A proline in a surface loop, flanked by a phenylalanine on the preceding strand and a short polar stretch containing two aspartates, marked the site studied here. The target was a DUF3225 domain-containing protein from an unclassified Pantoea, possibly a single domain of it, and the binder was a nanobody. Every complex was a model, and every binding outcome was predicted from those models rather than measured.

Target sequence: MIMNDPKTVREITDIVKAYDKALIENDLDAINAFFLNSEEIVRYGPNENLYGAKAIAAFRAARPAGPKPRSVTAIHVIVTGKDHAIAHTEFFTPDSDKCGRQTQCWSRFPDGWKIIGAHVSYIS

Starting nanobody: QVQLQESGGGLVQPGGSLRLSCAASGSTFNIVRMGWYRQAPGKQRELVAAILFNGGTDYADSVKGRFTISRDNAKNTVYLQMNSLKPEDTAVYYCTAKKATELLPYWGQGTQVTVSS

Residues were numbered sequentially along each chain, not by an antibody scheme. Each round mutated the parent, meaning the best design up to that point, and was compared with it. At the start, the nanobody's CDR1 and CDR2 met both the target's strands and its Pro94 loop, while CDR3 touched the target's Thr73, Phe92 and Asp97. One framework residue, Leu47, rested on the target's Asp95.

Round 1 changed glycine 56 to phenylalanine, and predicted binding was much weaker. In CDR2, Gly56 had only grazed the target's Pro69 and Pro94, and the variant could not be placed on the target with confidence. A large ring may have found no room there, or the loop may have needed the backbone angles that glycine allows.

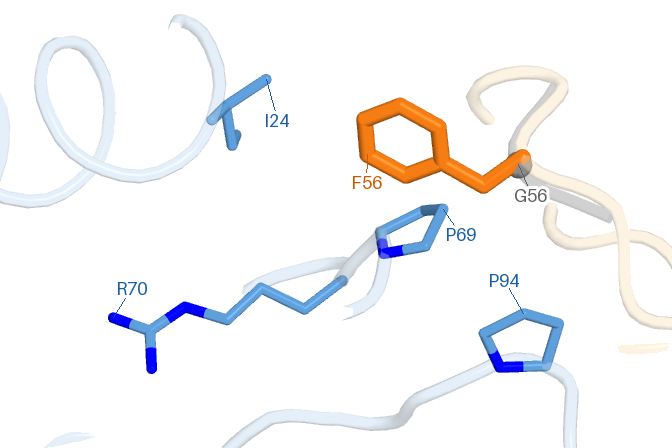
Glycine 56 to phenylalanine, laid onto the parent's pose near the target's Pro69, Arg70 and Pro94, with the old side chain gray, the new one orange and target residues blue. Only one of the repeated predictions is pictured each time, with dashes for its possible hydrogen bonds; the text goes by what most predictions agree on, which may be fewer bonds.

Round 2, threonine 57 to alanine, brought a large predicted loss. Thr57 had made only glancing contact with the same target prolines, and the alanine variant had no reliable pose. Such light contact did not explain the result, though the threonine may have helped to shape CDR2.

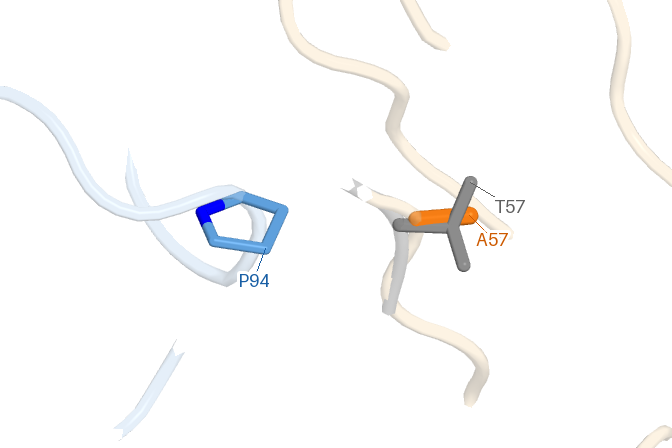
Threonine 57 to alanine, overlaid on the parent's pose beside the target's Pro94.

Round 3 combined valine 32 to leucine with arginine 33 to asparagine, and the pair underperformed badly in silico. In CDR1, Val32 had packed against the target's Thr73 and Phe92. Arg33 had hydrogen-bonded to the backbone of the target's Pro94 and Ser96 while lying against Ser96 and Asp97. No trustworthy complex emerged, and the loss could not be assigned to either mutation alone.

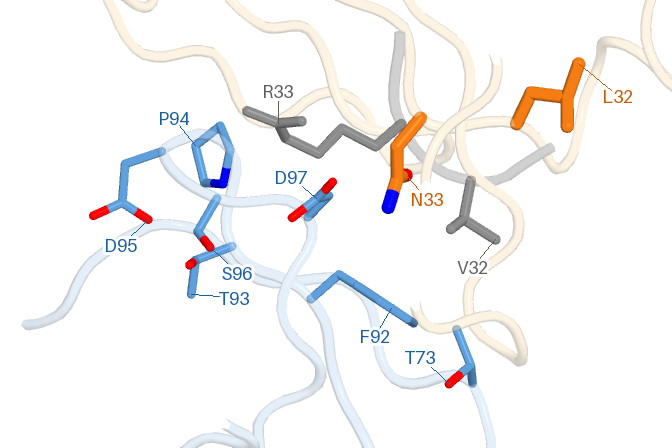
Valine 32 to leucine and arginine 33 to asparagine, overlaid on the parent's pose with the target's Thr73 and Phe92 through Asp97.

In round 4, leucine 52 to valine sharply reduced predicted binding. From CDR2, Leu52 had packed against the target's Arg70, Phe92, Thr93 and Pro94, bridging two segments of the chain. The variant's pose was uncertain. Valine is also hydrophobic, but it is shorter and branches next to the backbone, so it probably fitted this space less well.

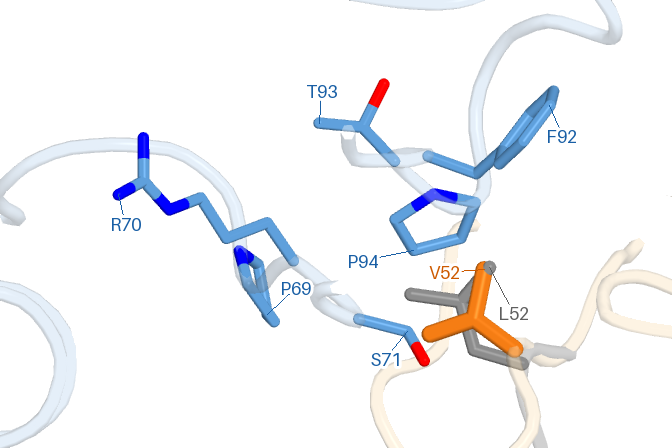
Leucine 52 to valine among the target's Pro69 through Ser71 and Phe92 through Pro94.

Proline 105 to leucine, in round 5, was computed to be unfavorable, though less severely than the preceding mutations. Pro105 in CDR3 had rested on the target's Asp97, and the leucine variant gave no dependable pose. Proline restricts the backbone, so replacing it may have loosened the loop.

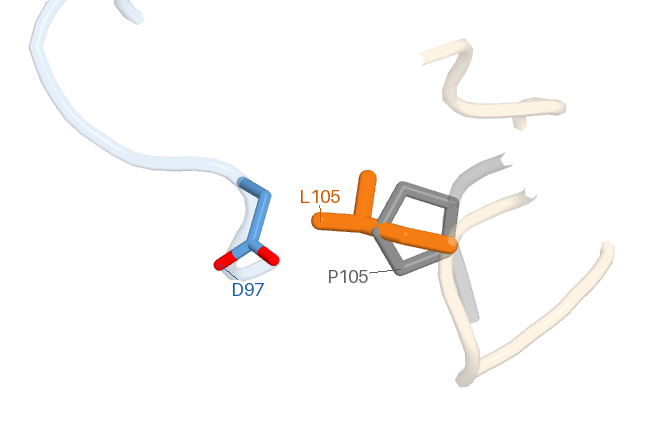
Proline 105 to leucine next to the target's Asp97.

Round 6 changed arginine 33 to threonine, and predicted binding fell steeply. The model no longer settled on a confident complex, and this time position 33 alone was responsible. Arginine's long side chain ends in a positively charged group that can donate several hydrogen bonds. Threonine presumably could neither reach the backbone of the target's Pro94 and Ser96 nor complement the nearby Asp97.

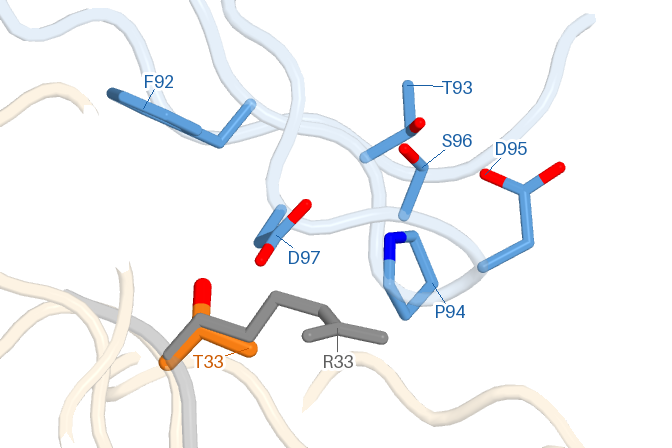
Arginine 33 to threonine, overlaid on the parent's pose beside the target's Phe92 through Asp97.

Round 7, asparagine 54 to aspartate, was computed to be strongly unfavorable. Asn54 had hydrogen-bonded to the backbone of the target's Arg70 and packed on Ser71, whereas the variant's placement was unreliable. Aspartate has nearly the same shape, but it carries a charge and lacks the amide's hydrogen-bond donor. If Asn54 was donating to a backbone carbonyl, aspartate would have set two acceptors face to face.

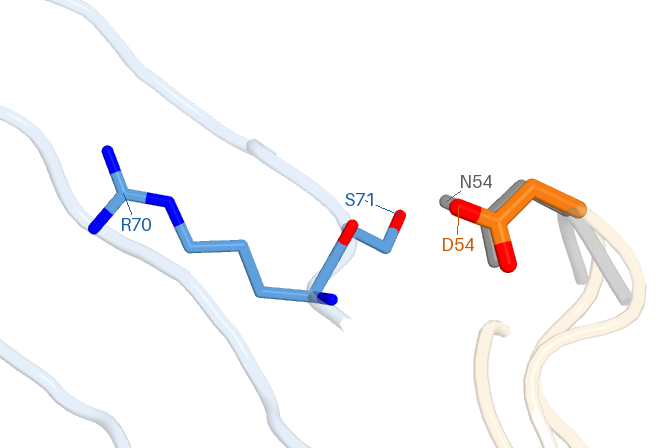
Asparagine 54 to aspartate, overlaid on the parent's pose near the target's Arg70 and Ser71.

With leucine 52 to glutamine in round 8, predicted binding was far weaker. No credible pose replaced the leucine's packing around the target's Phe92 and Pro94. Glutamine has enough length, but its polar tip was probably a poor match for those nonpolar rings.

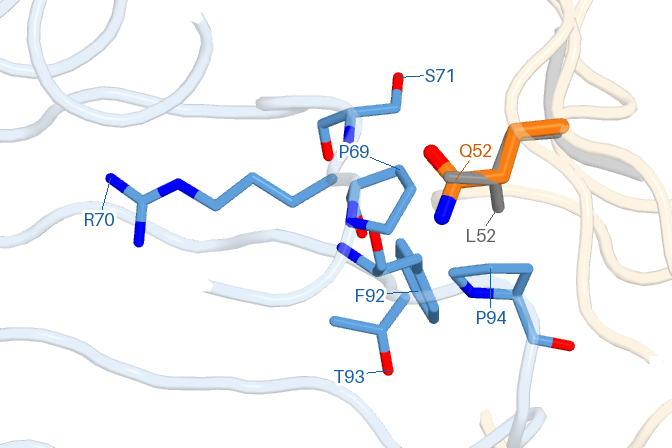
Leucine 52 to glutamine, overlaid on the parent's pose among the target's Pro69 through Ser71 and Phe92 through Pro94.

Round 9 changed the nanobody's lysine 98 to arginine and left predicted binding essentially unchanged. Both long, positive side chains packed on the target's Phe92 and Asp97. Arginine added a hydrogen bond to the backbone of Asp97, while the nanobody's Asn54 lost its packing on the target's Ser71. An extra hydrogen bond thus brought no net benefit, and lysine was retained.

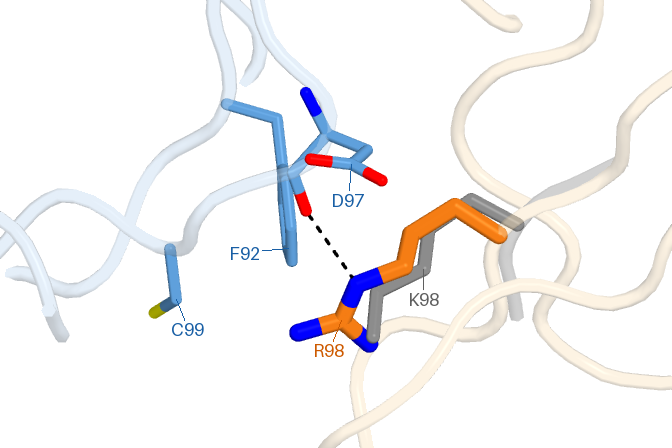
The nanobody's lysine 98 to arginine, with the target's Phe92, Asp97 and Cys99.

Round 10 paired arginine 33 to tryptophan with asparagine 54 to histidine, for a heavy predicted loss. Both original residues had hydrogen-bonded to the target's backbone, and the variant could not be positioned confidently. Rigid rings may have been unable to reproduce that geometry, although the separate effects were unknown. The starting nanobody remained the parent.

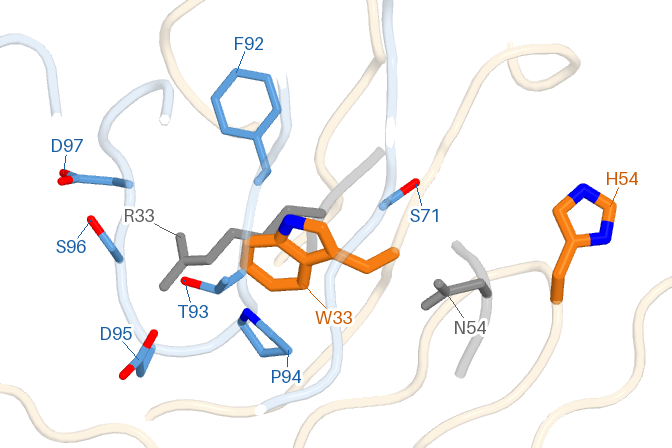
Arginine 33 to tryptophan and asparagine 54 to histidine, with the target's Ser71 and Phe92 through Asp97.

In round 11, aspartate 58 to tyrosine made predicted binding much stronger. Old and new side chains both packed on the target's Pro94 and Asp95, so the partners were the same but the chemistry differed. An aromatic face suits a proline ring, and removing a negative charge beside Asp95 may have relieved repulsion. The nanobody's Leu52 also gained contact with the target's Ser71. This variant became the parent.

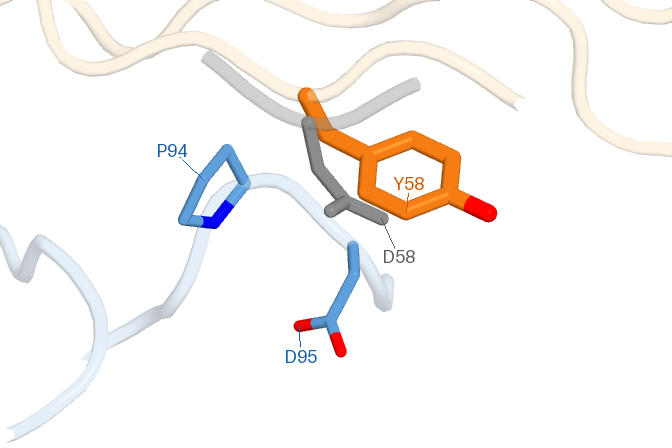
Aspartate 58 to tyrosine beside the target's Pro94 and Asp95.

Round 12, leucine 52 to isoleucine, underperformed the new parent in silico. Isoleucine kept contact with the target's Arg70, Ser71 and Pro94 and picked up Pro69, but lost Phe92 and Thr93. Because the two residues are isomers, the result suggested that shape mattered here as well as size and hydrophobicity. Leucine stayed.

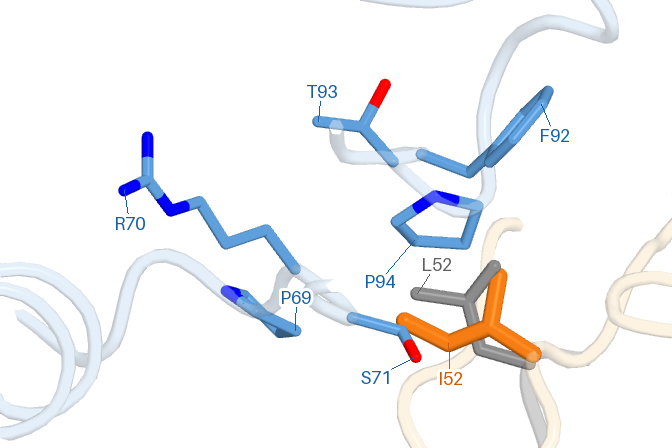
Leucine 52 to isoleucine among the target's Pro69 through Ser71 and Phe92 through Pro94.

Round 13 changed phenylalanine 53 to aspartate, and predicted binding improved. Phe53 had made no consistent contact with the target, whereas Asp53 hydrogen-bonded to the target's Ser71. A serine hydroxyl can donate to a carboxylate, which may explain why aspartate suited this position but not the neighboring position 54, where the hydrogen bond was to backbone. The mutation was carried forward alongside Tyr58.

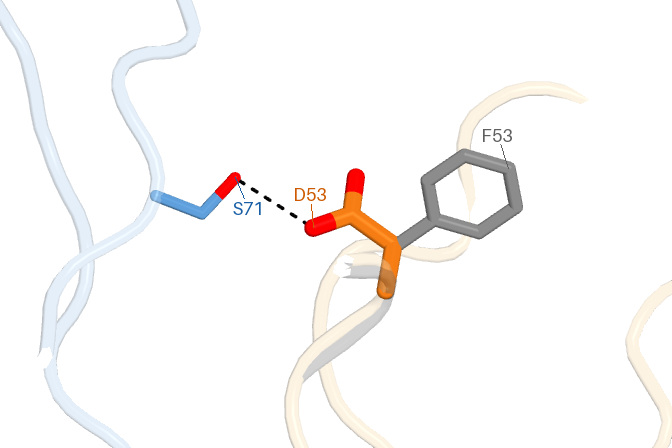
Phenylalanine 53 to aspartate next to the target's Ser71.

Round 14 introduced leucine 103 to tyrosine and leucine 104 to glutamate, which together gave a predicted gain. Neither CDR3 leucine had touched the target steadily. Tyr103 hydrogen-bonded to the target's Lys98 and the backbone of Ser124 and packed on Ile123, extending the interface to the target's C-terminal end. Glu104 made no lasting contact, and a salt bridge that the parent's Arg33 had formed with the target's Asp97 was lost. Tyrosine was the likelier contributor, but neither mutation was tried alone. Both entered the parent.

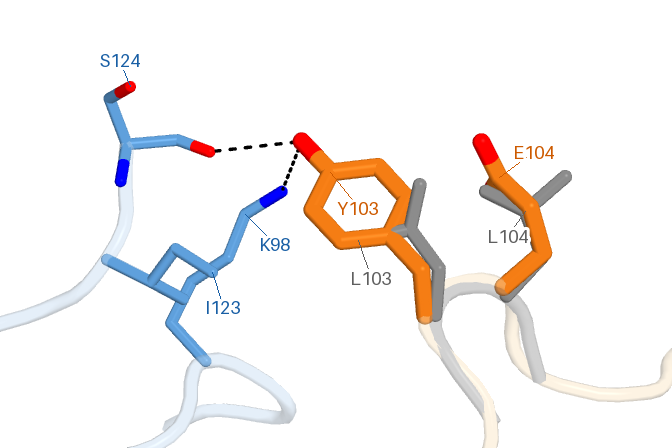
Leucine 103 to tyrosine and leucine 104 to glutamate, with the target's Lys98, Ile123 and Ser124.

In round 15, leucine 52 to tyrosine greatly reduced predicted binding. Leucine had again spanned the target's Arg70, Ser71 and Phe92 through Pro94, while the variant lacked a convincing pose. The ring was probably too bulky for a space that, judging by all four substitutions, closely matched leucine. The parent was kept.

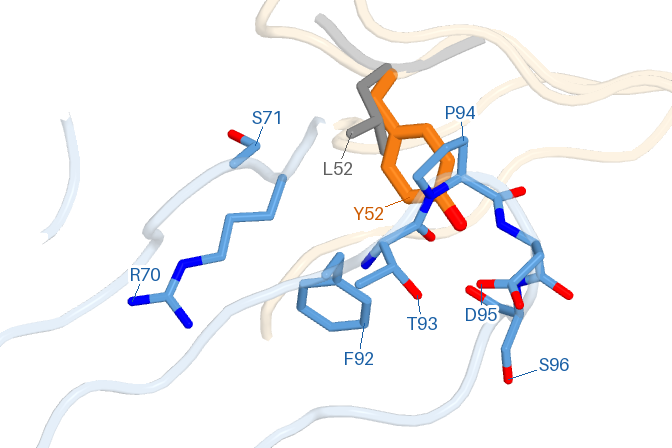
Leucine 52 to tyrosine, overlaid on the parent's pose with the target's Arg70, Ser71 and Phe92 through Ser96.

Round 16, arginine 33 to tyrosine, was computed to be highly unfavorable, and the parent again stood. Arg33 had still been bonding to the backbone of the target's Pro94 and Ser96, and the variant's pose was doubtful. Like every other replacement at this position, tyrosine lacked arginine's combination of flexible reach, multiple donors and positive charge, which this acidic loop appeared to favor.

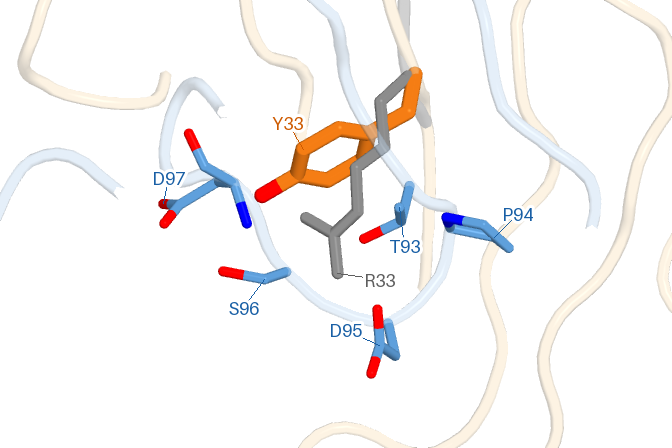
Arginine 33 to tyrosine, overlaid on the parent's pose beside the target's Thr93 through Asp97.

The best design was the one from round 14, carrying Asp53, Tyr58, Tyr103 and Glu104. Its predicted binding was far stronger than the starting nanobody's, and its interface was modeled with confidence.

Final nanobody: QVQLQESGGGLVQPGGSLRLSCAASGSTFNIVRMGWYRQAPGKQRELVAAILDNGGTYYADSVKGRFTISRDNAKNTVYLQMNSLKPEDTAVYYCTAKKATEYEPYWGQGTQVTVSS

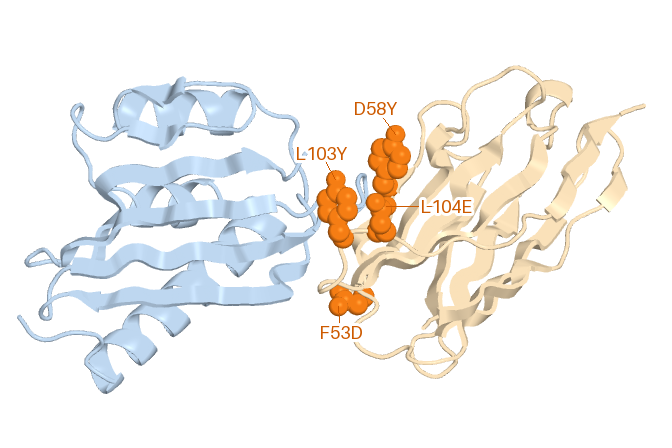
The whole final complex, with the target pale blue, the nanobody pale orange and the side chains that differ from the start shown as orange spheres.

Taken together, the predictions favored a core of three nanobody residues: arginine at 33 to bond with the backbone of the target's Pro94 loop, leucine at 52 to fit against Phe92 and Pro94, and asparagine at 54 to bond with the backbone of Arg70. Around that core, they favored tyrosine at 58 over the target's Pro94 and Asp95, aspartate at 53 facing Ser71, and a long positive side chain, lysine or arginine, at 98. Tyrosine at 103, reaching toward the target's C-terminus, was favored in company with glutamate at 104. The predictions argued against reshaping Leu52, replacing Arg33, or placing a negative charge at 54 or 58. They also favored keeping Gly56, Thr57 and Pro105, whose modest contacts understated the computed cost of the substitutions tried there.